Binder design against a DUF4258 domain-containing protein

The target is a DUF4258 domain-containing protein from Methanolobus.

Target sequence: MGKSDLKHIQDMIIQDKFIVSDHARTRMFQRNVTTDELIKAVNNSSIIEEYPDDRPCPSVLLLGFVNNEAFHVVVADCTDHARIITVYYPAKDKWIENKIRVDDK

Starting minibinder sequence: GNLSNVTALYISPYNREALIEVGGIEYFLFVEDGYVFVLRVNEDMKEDILEYIEEWEKIGNEPAMTIEEVLELINAKDEKSIEEIEEMIRAR

This is the structural model for those sequences.
Amino acid sequence: MGKSDLKHIQDMIIQDKFIVSDHARTRMFQRNVTTDELIKAVNNSSIIEEYPDDRPCPSVLLLGFVNNEAFHVVVADCTDHARIITVYYPAKDKWIENKIRVDDK
Amino acid sequence: GNLSNVTALYISPYNREALIEVGGIEYFLFVEDGYVFVLRVNEDMKEDILEYIEEWEKIGNEPAMTIEEVLELINAKDEKSIEEIEEMIRAR
Repeated sequence: MGKSDLKHIQDMIIQDKFIVSDHARTRMFQRNVTTDELIKAVNNSSIIEEYPDDRPCPSVLLLGFVNNEAFHVVVADCTDHARIITVYYPAKDKWIENKIRVDDK
Repeated sequence: GNLSNVTALYISPYNREALIEVGGIEYFLFVEDGYVFVLRVNEDMKEDILEYIEEWEKIGNEPAMTIEEVLELINAKDEKSIEEIEEMIRAR
């Protein structure tokens, strides 16, 4: 059970060794997020969660930014390619830098 | 290990996608390129997926898969088995 390497994921995406899943493509279209914006978000991101038991490949949750808004990208790390699983803008009241939930009273 | 303790939280009415729960842990399931993806979700990802599914349910469609079909996909061993399961789903 290996851990995903952010640099390796980023290298695969820069080298066009990635696939955008049908789900992710649909969500990007609905949110007006281009592939170039996705690539930029991944290239300036950090891993905030890891899912090593995901099938068929381990996956990670990346925190990046689109137009200065926090943007989450779920990526399957399949070693010889990456697969973009989905993308979304996280709820602002649920995330502080390291995923610390703001207690809502 | 073969899993039989799966609860479907949502099954998409038009795609082979589902939100499922196994042992209190939530996953996003879908079929693509001959593979069944079973991916852990967090709360924001869950809410995003549910928003997507709910917009399509406004059209009034029944789930595209039964829970039994979801179980068969989770336990499928190869691409041929996955294709056979998908064909049976389309045929009904």

No binder here has been made or tested; all structures and binding effects are predictions.

Design 1 makes the changes F30M and Y52F. The binder's strand residue Phe30 rests on target Ile85, and its helix residue Tyr52 lies against target Thr26 and Arg27. The predicted effect on binding is favorable, and this design becomes the incumbent. Met30 now meets target Ser21, while Phe52 keeps the same partners without a hydroxyl. Flexible methionine may settle better on this surface, but neither change is isolated.

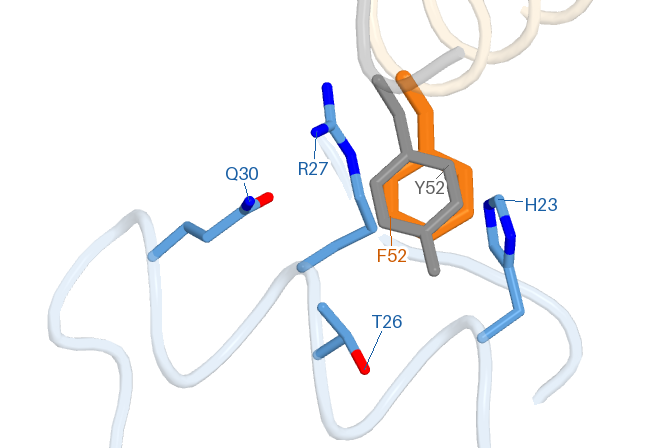
Y52F beside target His23, Thr26, Arg27 and Gln30, with the old side chain gray, the new one orange and target residues blue. Here and below, any dashes link polar atoms that lie close in one sampled model; a bond that most other predictions lack is treated as absent in the text.

Design 2 combines F37W and M88Y. The binder's Phe37, on a strand, sits against target Pro56, Arg83 and Ile85; its Met88, in the last helix, has no lasting contact. The variant is predicted to perform worse than the incumbent. Trp37 also reaches target Cys57, Ala76 and Cys78, while the new tyrosine finds no partner. The larger ring may crowd its site, though either change could be responsible.

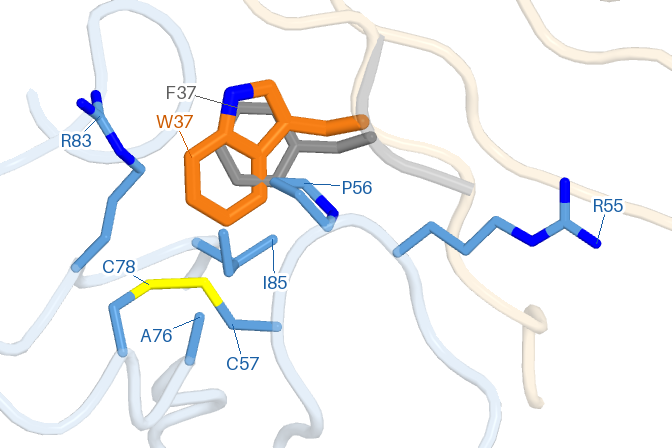
F37W among target Arg55, Pro56, Cys57, Ala76, Cys78, Arg83 and Ile85.

Design 3 carries F28Y and N42W. The binder's strand residue Phe28 touches target His23 and Ile85, and its loop residue Asn42 hydrogen-bonds to target Glu49 and Tyr51. Interaction with the target is expected to be disfavored. Tyr28 only grazes His23, and Trp42 leans on target Tyr51 and Arg101 without the hydrogen bonds. Both the lost polar pairing and the loosened nonpolar contact are plausible costs.

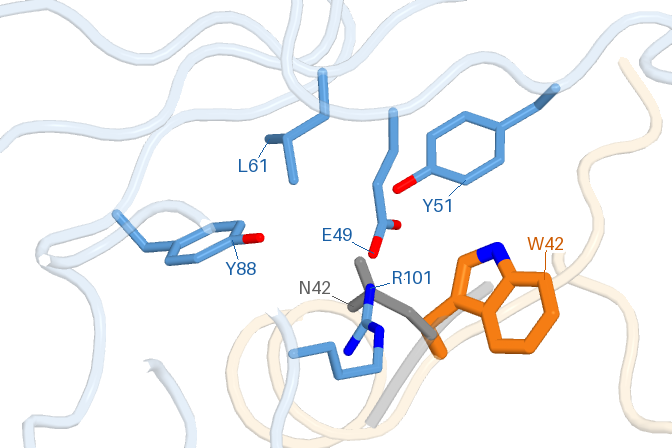
N42W near target Glu49, Tyr51, Leu61, Tyr88 and Arg101.

Design 4 makes F37W alone, replacing the binder ring that lies against target Pro56, Arg83 and Ile85. The computed effect on binding is unfavorable. Tryptophan again adds target Cys57, Ala76 and Cys78, so touching more of the target does not guarantee a better fit. The site probably suits a smaller ring.

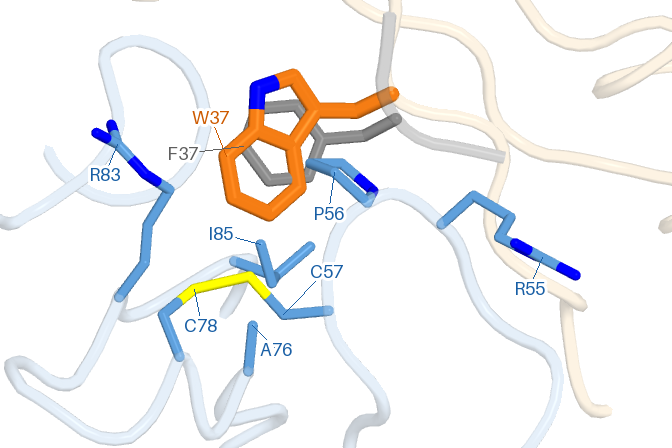
F37W with target Pro56, Cys57, Ala76, Cys78, Arg83 and Ile85.

Design 5 is I74S, in the binder's second helix, where the Ile74 backbone hydrogen-bonds to target Arg55. The variant performs worse than the incumbent in the prediction. Ser74 loses that contact, and binder Phe37 leaves target Ile85. Serine offers the same backbone groups, so the isoleucine side chain probably helps hold this region in position.

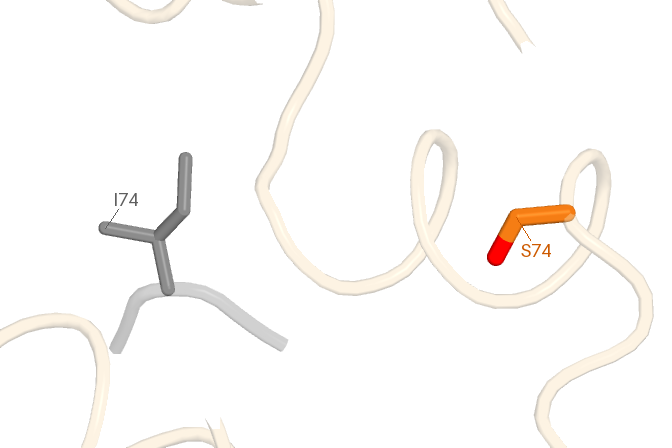
I74S, with the old binder laid onto the new pose and no target residue near enough to draw.

Design 6 pairs L3V with E51T. The binder's loop residue Leu3 brushes target Arg55, and Glu51, in its first helix, forms salt bridges with target Arg27 and Arg31. Interaction is predicted to be disfavored. Neither new residue stays in touch with the target. Short, neutral threonine cannot pair with the arginines, which is the likelier cause.

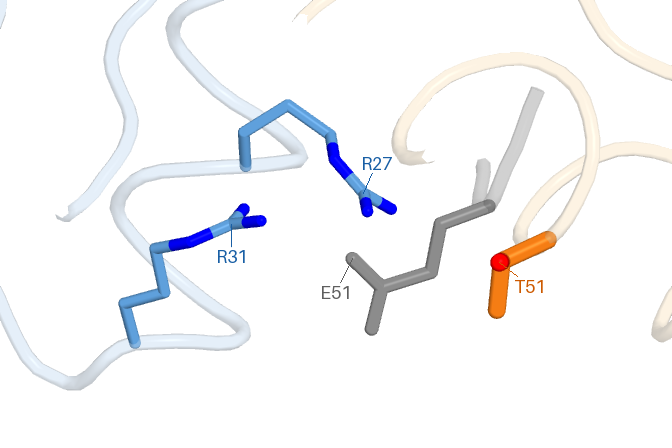
E51T opposite target Arg27 and Arg31.

Design 7 makes N42G and F52R. Binder Asn42 hydrogen-bonds to target Glu49 and Tyr51, and binder Phe52 lies along target Thr26 and Arg27. The modelled effect on binding is unfavorable. Gly42 retains just a faint contact with target Arg101, while Arg52 meets target Gln30 and brings a positive charge close to Arg27. Repulsion and missing hydrogen bonds may both contribute.

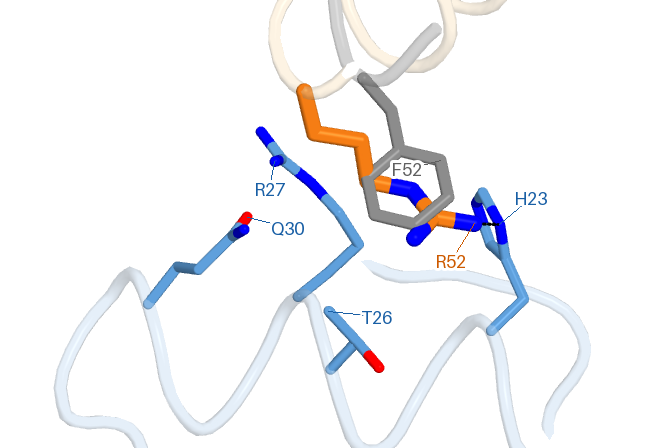
F52R beside target His23, Thr26, Arg27 and Gln30.

Design 8 carries L39I and P63K, both in binder strands. Leu39 rests against target Asp54 and Ile85, while Pro63 has no persistent partner. The variant is predicted to outperform the incumbent and replaces it. Ile39 keeps the same neighbors and Lys63 gains none, so contacts do not explain the result. Isoleucine favors strands and lysine restores the backbone NH that proline lacks, so either could steady the sheet.

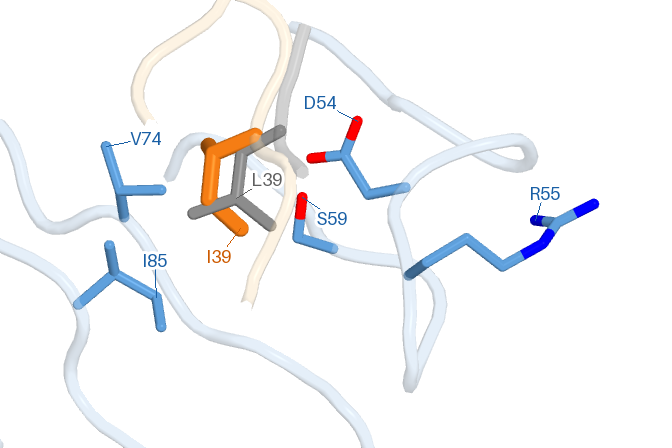
L39I among target Asp54, Arg55, Ser59, Val74 and Ile85.

Design 9 makes the strand changes E17Y and M30G. Binder Glu17 hydrogen-bonds to target His23, and binder Met30 covers target Ser21 and Ile85. Interaction is expected to be strongly disfavored. Tyr17 touches His23 without the hydrogen bond, and Gly30 loses its partners. The binder's Glu32 and Asp33 also lose their salt bridges to target Arg83. Glycine may leave a gap and loosen the strand, though it is not tested alone.

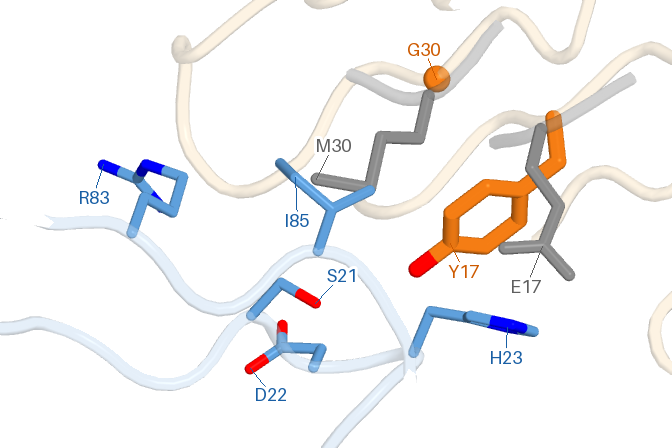
M30G and E17Y near target Ser21, Asp22, His23, Arg83 and Ile85.

Design 10 is M88Y alone. In the current incumbent, binder Met88 lies against target Arg55. The predicted effect on binding is favorable, and the change is kept. The tyrosine contacts target Asp53 and Arg55 and hydrogen-bonds to the Asp53 backbone, while the binder's own Ile85 joins it at Arg55. A ring tipped with a hydroxyl seems well suited to this polar loop. Design 2 showed no such contacts, but it included F37W and lacked L39I and P63K.

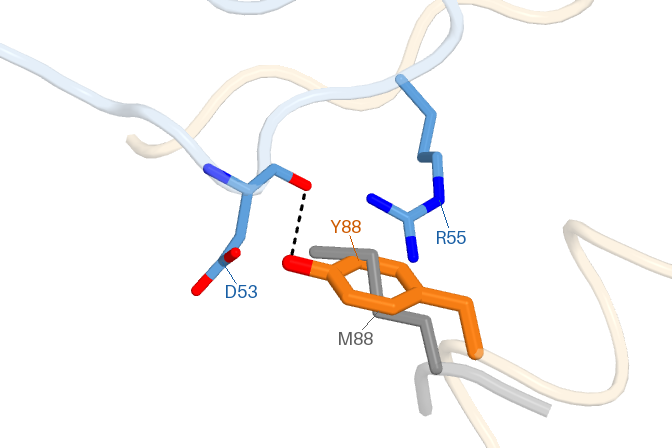
M88Y beside target Asp53 and Arg55.

Design 11 combines V38L and D44E. The binder's strand residue Val38 touches target Arg55 and pairs with its backbone. Asp44, in the binder's first helix, contacts target Tyr88, forms a salt bridge with Lys94 and hydrogen-bonds to Trp95. The variant is computed to perform worse than the incumbent. Leu38 preserves its contacts, but Glu44 trades Lys94 and Trp95 for target Pro90 and the Ala91 backbone. Binder Tyr88 also loses its hydrogen bond. The longer acid may overshoot its partners.

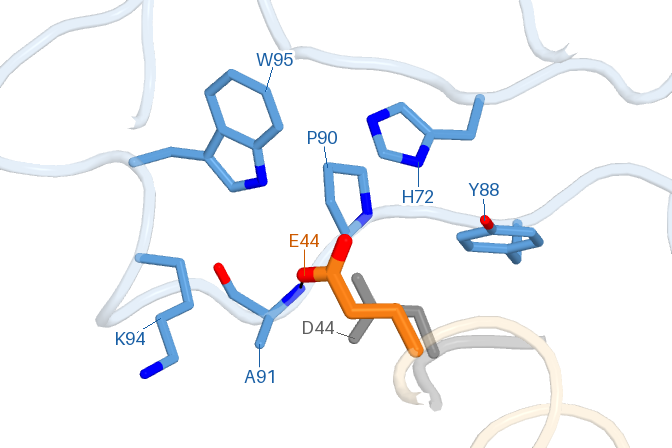
D44E among target His72, Tyr88, Pro90, Ala91, Lys94 and Trp95.

Design 12 makes E32P and F37L. The binder's strand residue Glu32 touches target Ser21, hydrogen-bonds to the Asp22 backbone despite the nearby like charge, and pairs with Arg83. Binder Phe37 sits against target Pro56 and Arg83. Interaction is predicted to be strongly disfavored. No reliable bound arrangement emerges, so the new contacts cannot be read. Proline removes a charge and may distort the strand, while leucine gives up the flat ring.

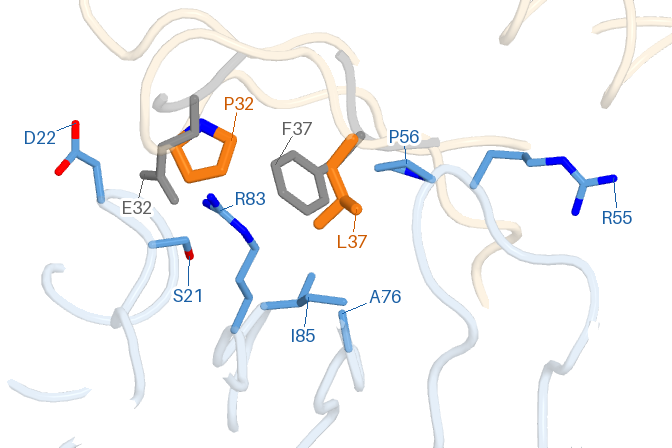
F37L and E32P with target Ser21, Asp22, Pro56, Arg83 and Ile85.

Design 13 carries D44T and E51Y. Binder Asp44 engages target Tyr88, Lys94 and Trp95, and binder Glu51 forms a salt bridge with target Arg31. The modelled effect on binding is unfavorable. Thr44 still touches Tyr88 and Trp95, and Tyr51 of the binder reaches target Trp95, Ile96 and Lys99. These new contacts apparently do not repay the lost charge pairing.

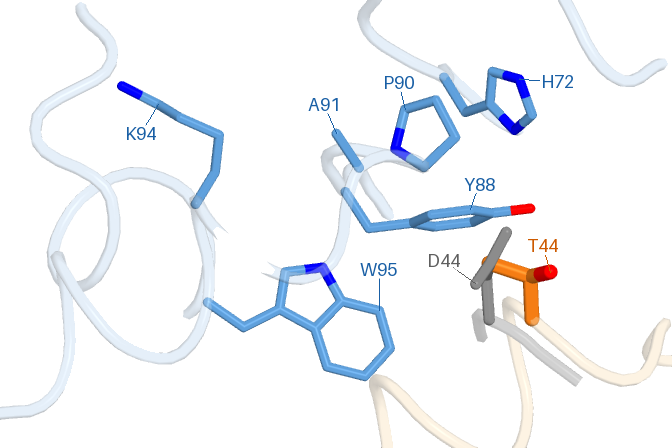
D44T among target His72, Tyr88, Pro90, Ala91, Lys94 and Trp95.

Design 14 pairs Y35S with E47Q. The binder's strand residue Tyr35 rests on target Pro56, and its helix residue Glu47 forms a salt bridge with target Lys94. The variant is predicted to perform far worse than the incumbent. Both new residues fall out of contact. Serine is probably too small to cover the proline, and glutamine lacks the charge that attracts the lysine; their separate costs are unknown.

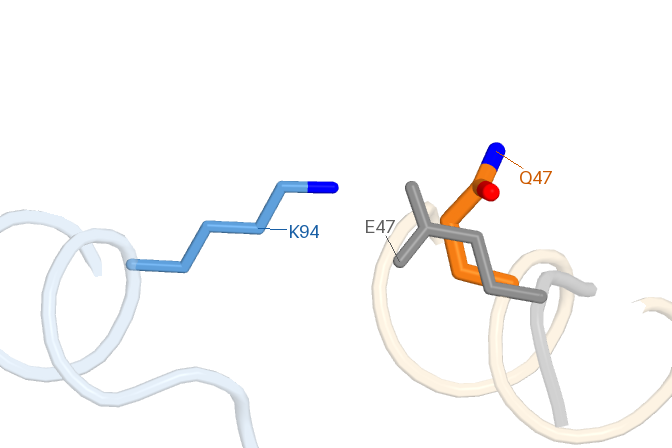
E47Q opposite target Lys94.

Design 15 makes F37M and F52S. Binder Phe37 lies against target Pro56 and Arg83, and binder Phe52 against target Arg27 and Gln30. Interaction is expected to be strongly disfavored. Met37 keeps its neighbors and adds target Ile85, while Ser52 retains only Arg27. Elsewhere, binder Phe28 leaves target Ile85 and binder Arg40 leaves target Tyr51. Removing the rings may unsettle the fit well beyond their own sites.

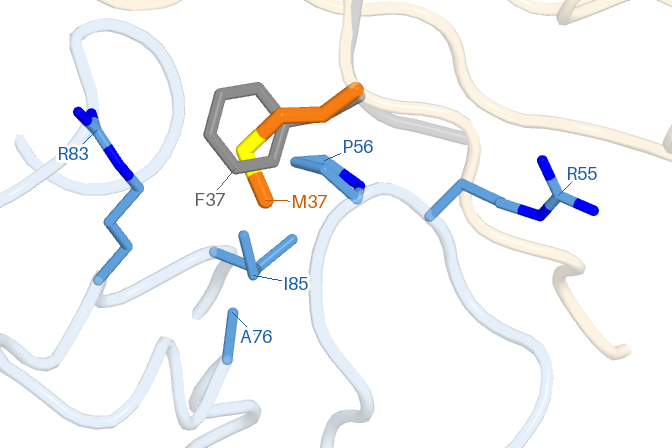
F37M among target Arg55, Pro56, Ala76, Arg83 and Ile85.

Design 16 combines E51K and I85S. Binder Glu51 pairs with target Arg31, and Ile85, in the binder's last helix, touches target Arg55. The computed effect on binding is strongly unfavorable. Both contacts disappear, although binder Arg92 gains a salt bridge to target Asp53. Lysine is probably unwelcome near the arginines, and serine removes nonpolar bulk that may support the helix.

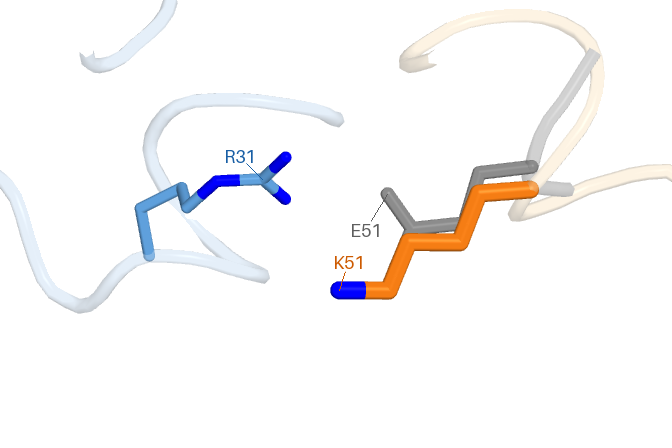
E51K opposite target Arg31.

Design 17 is N15M, at a binder loop position with no regular partner on the target. The variant performs worse than the incumbent in the prediction. Met15 reaches target Asp22, while binder Tyr88 loses its hydrogen bond to the target's Asp53 backbone. A nonpolar side chain beside an acid may be a poor trade for that bond.

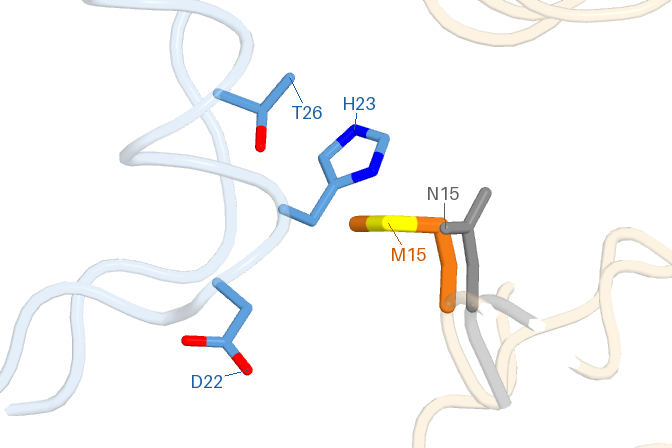
N15M near target Asp22, His23 and Thr26.

Design 18 carries F37M and E43Q. Binder Phe37 contacts target Pro56 and Arg83, while Glu43, in the binder's first helix, only skims target Lys94 and Arg101. Interaction is predicted to be strongly disfavored. Met37 again adds target Ile85, and Gln43 still skims Arg101. Binder Phe28 and Arg40 lose the same contacts as in design 15, and binder Met30 leaves target Ser21. The repetition points toward F37M, though it never appears alone.

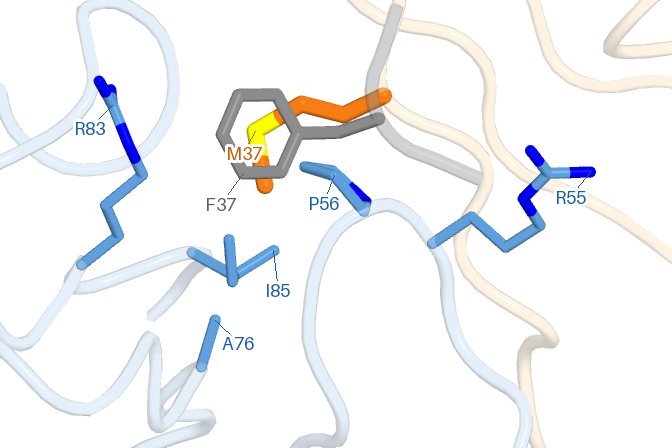
F37M with target Arg55, Pro56, Ala76, Arg83 and Ile85.

The best design overall is design 10, which carries F30M, Y52F, L39I, P63K and M88Y. It is predicted to bind far better than the starting design, and its interface is modelled with confidence.

Final sequence: GNLSNVTALYISPYNREALIEVGGIEYFLMVEDGYVFVIRVNEDMKEDILEFIEEWEKIGNEKAMTIEEVLELINAKDEKSIEEIEEYIRAR

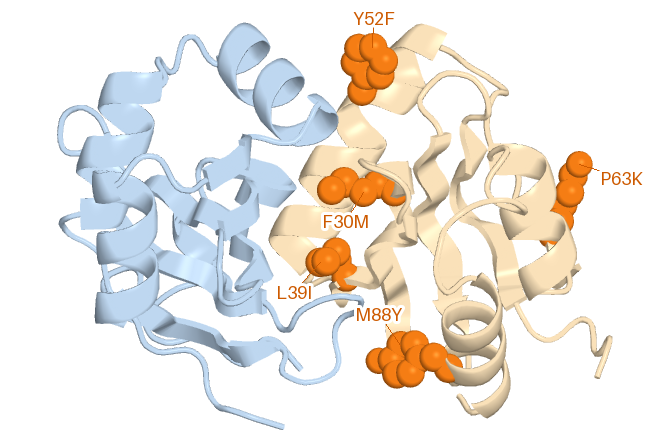
The final complex, with the target pale blue, the binder pale orange and side chains that differ from the start as orange spheres.

The predictions favor a binder that lays a strand along the target's Asp54 to Pro56 loop, with backbone hydrogen bonds from binder Val38 and Arg40. Binder Tyr35 and Phe37 cover target Pro56, and phenylalanine looks the best size at 37. Nonpolar Phe28, Met30 and Ile39 of the binder gather around target Ile85. From the binder's last helix, Ile85 and Tyr88 meet target Arg55, with the tyrosine also bonding to the Asp53 backbone.

The target's basic residues appear to want acids: binder Glu32 and Asp33 for Arg83, Asp44 and Glu47 for Lys94, and Asp48 and Glu51 for the Arg27 and Arg31 patch. The predictions also favor phenylalanine at binder position 52, a small hydrogen-bonding residue at 42 and isoleucine at 74. They argue against tryptophan at 37, serine at 74 and methionine at 15. Less certainly, since the evidence comes from paired changes, they discourage neutralizing the acids, lengthening Asp44, placing positive charge at 51 or 52, removing the interface rings, and putting glycine or proline into the contact strands.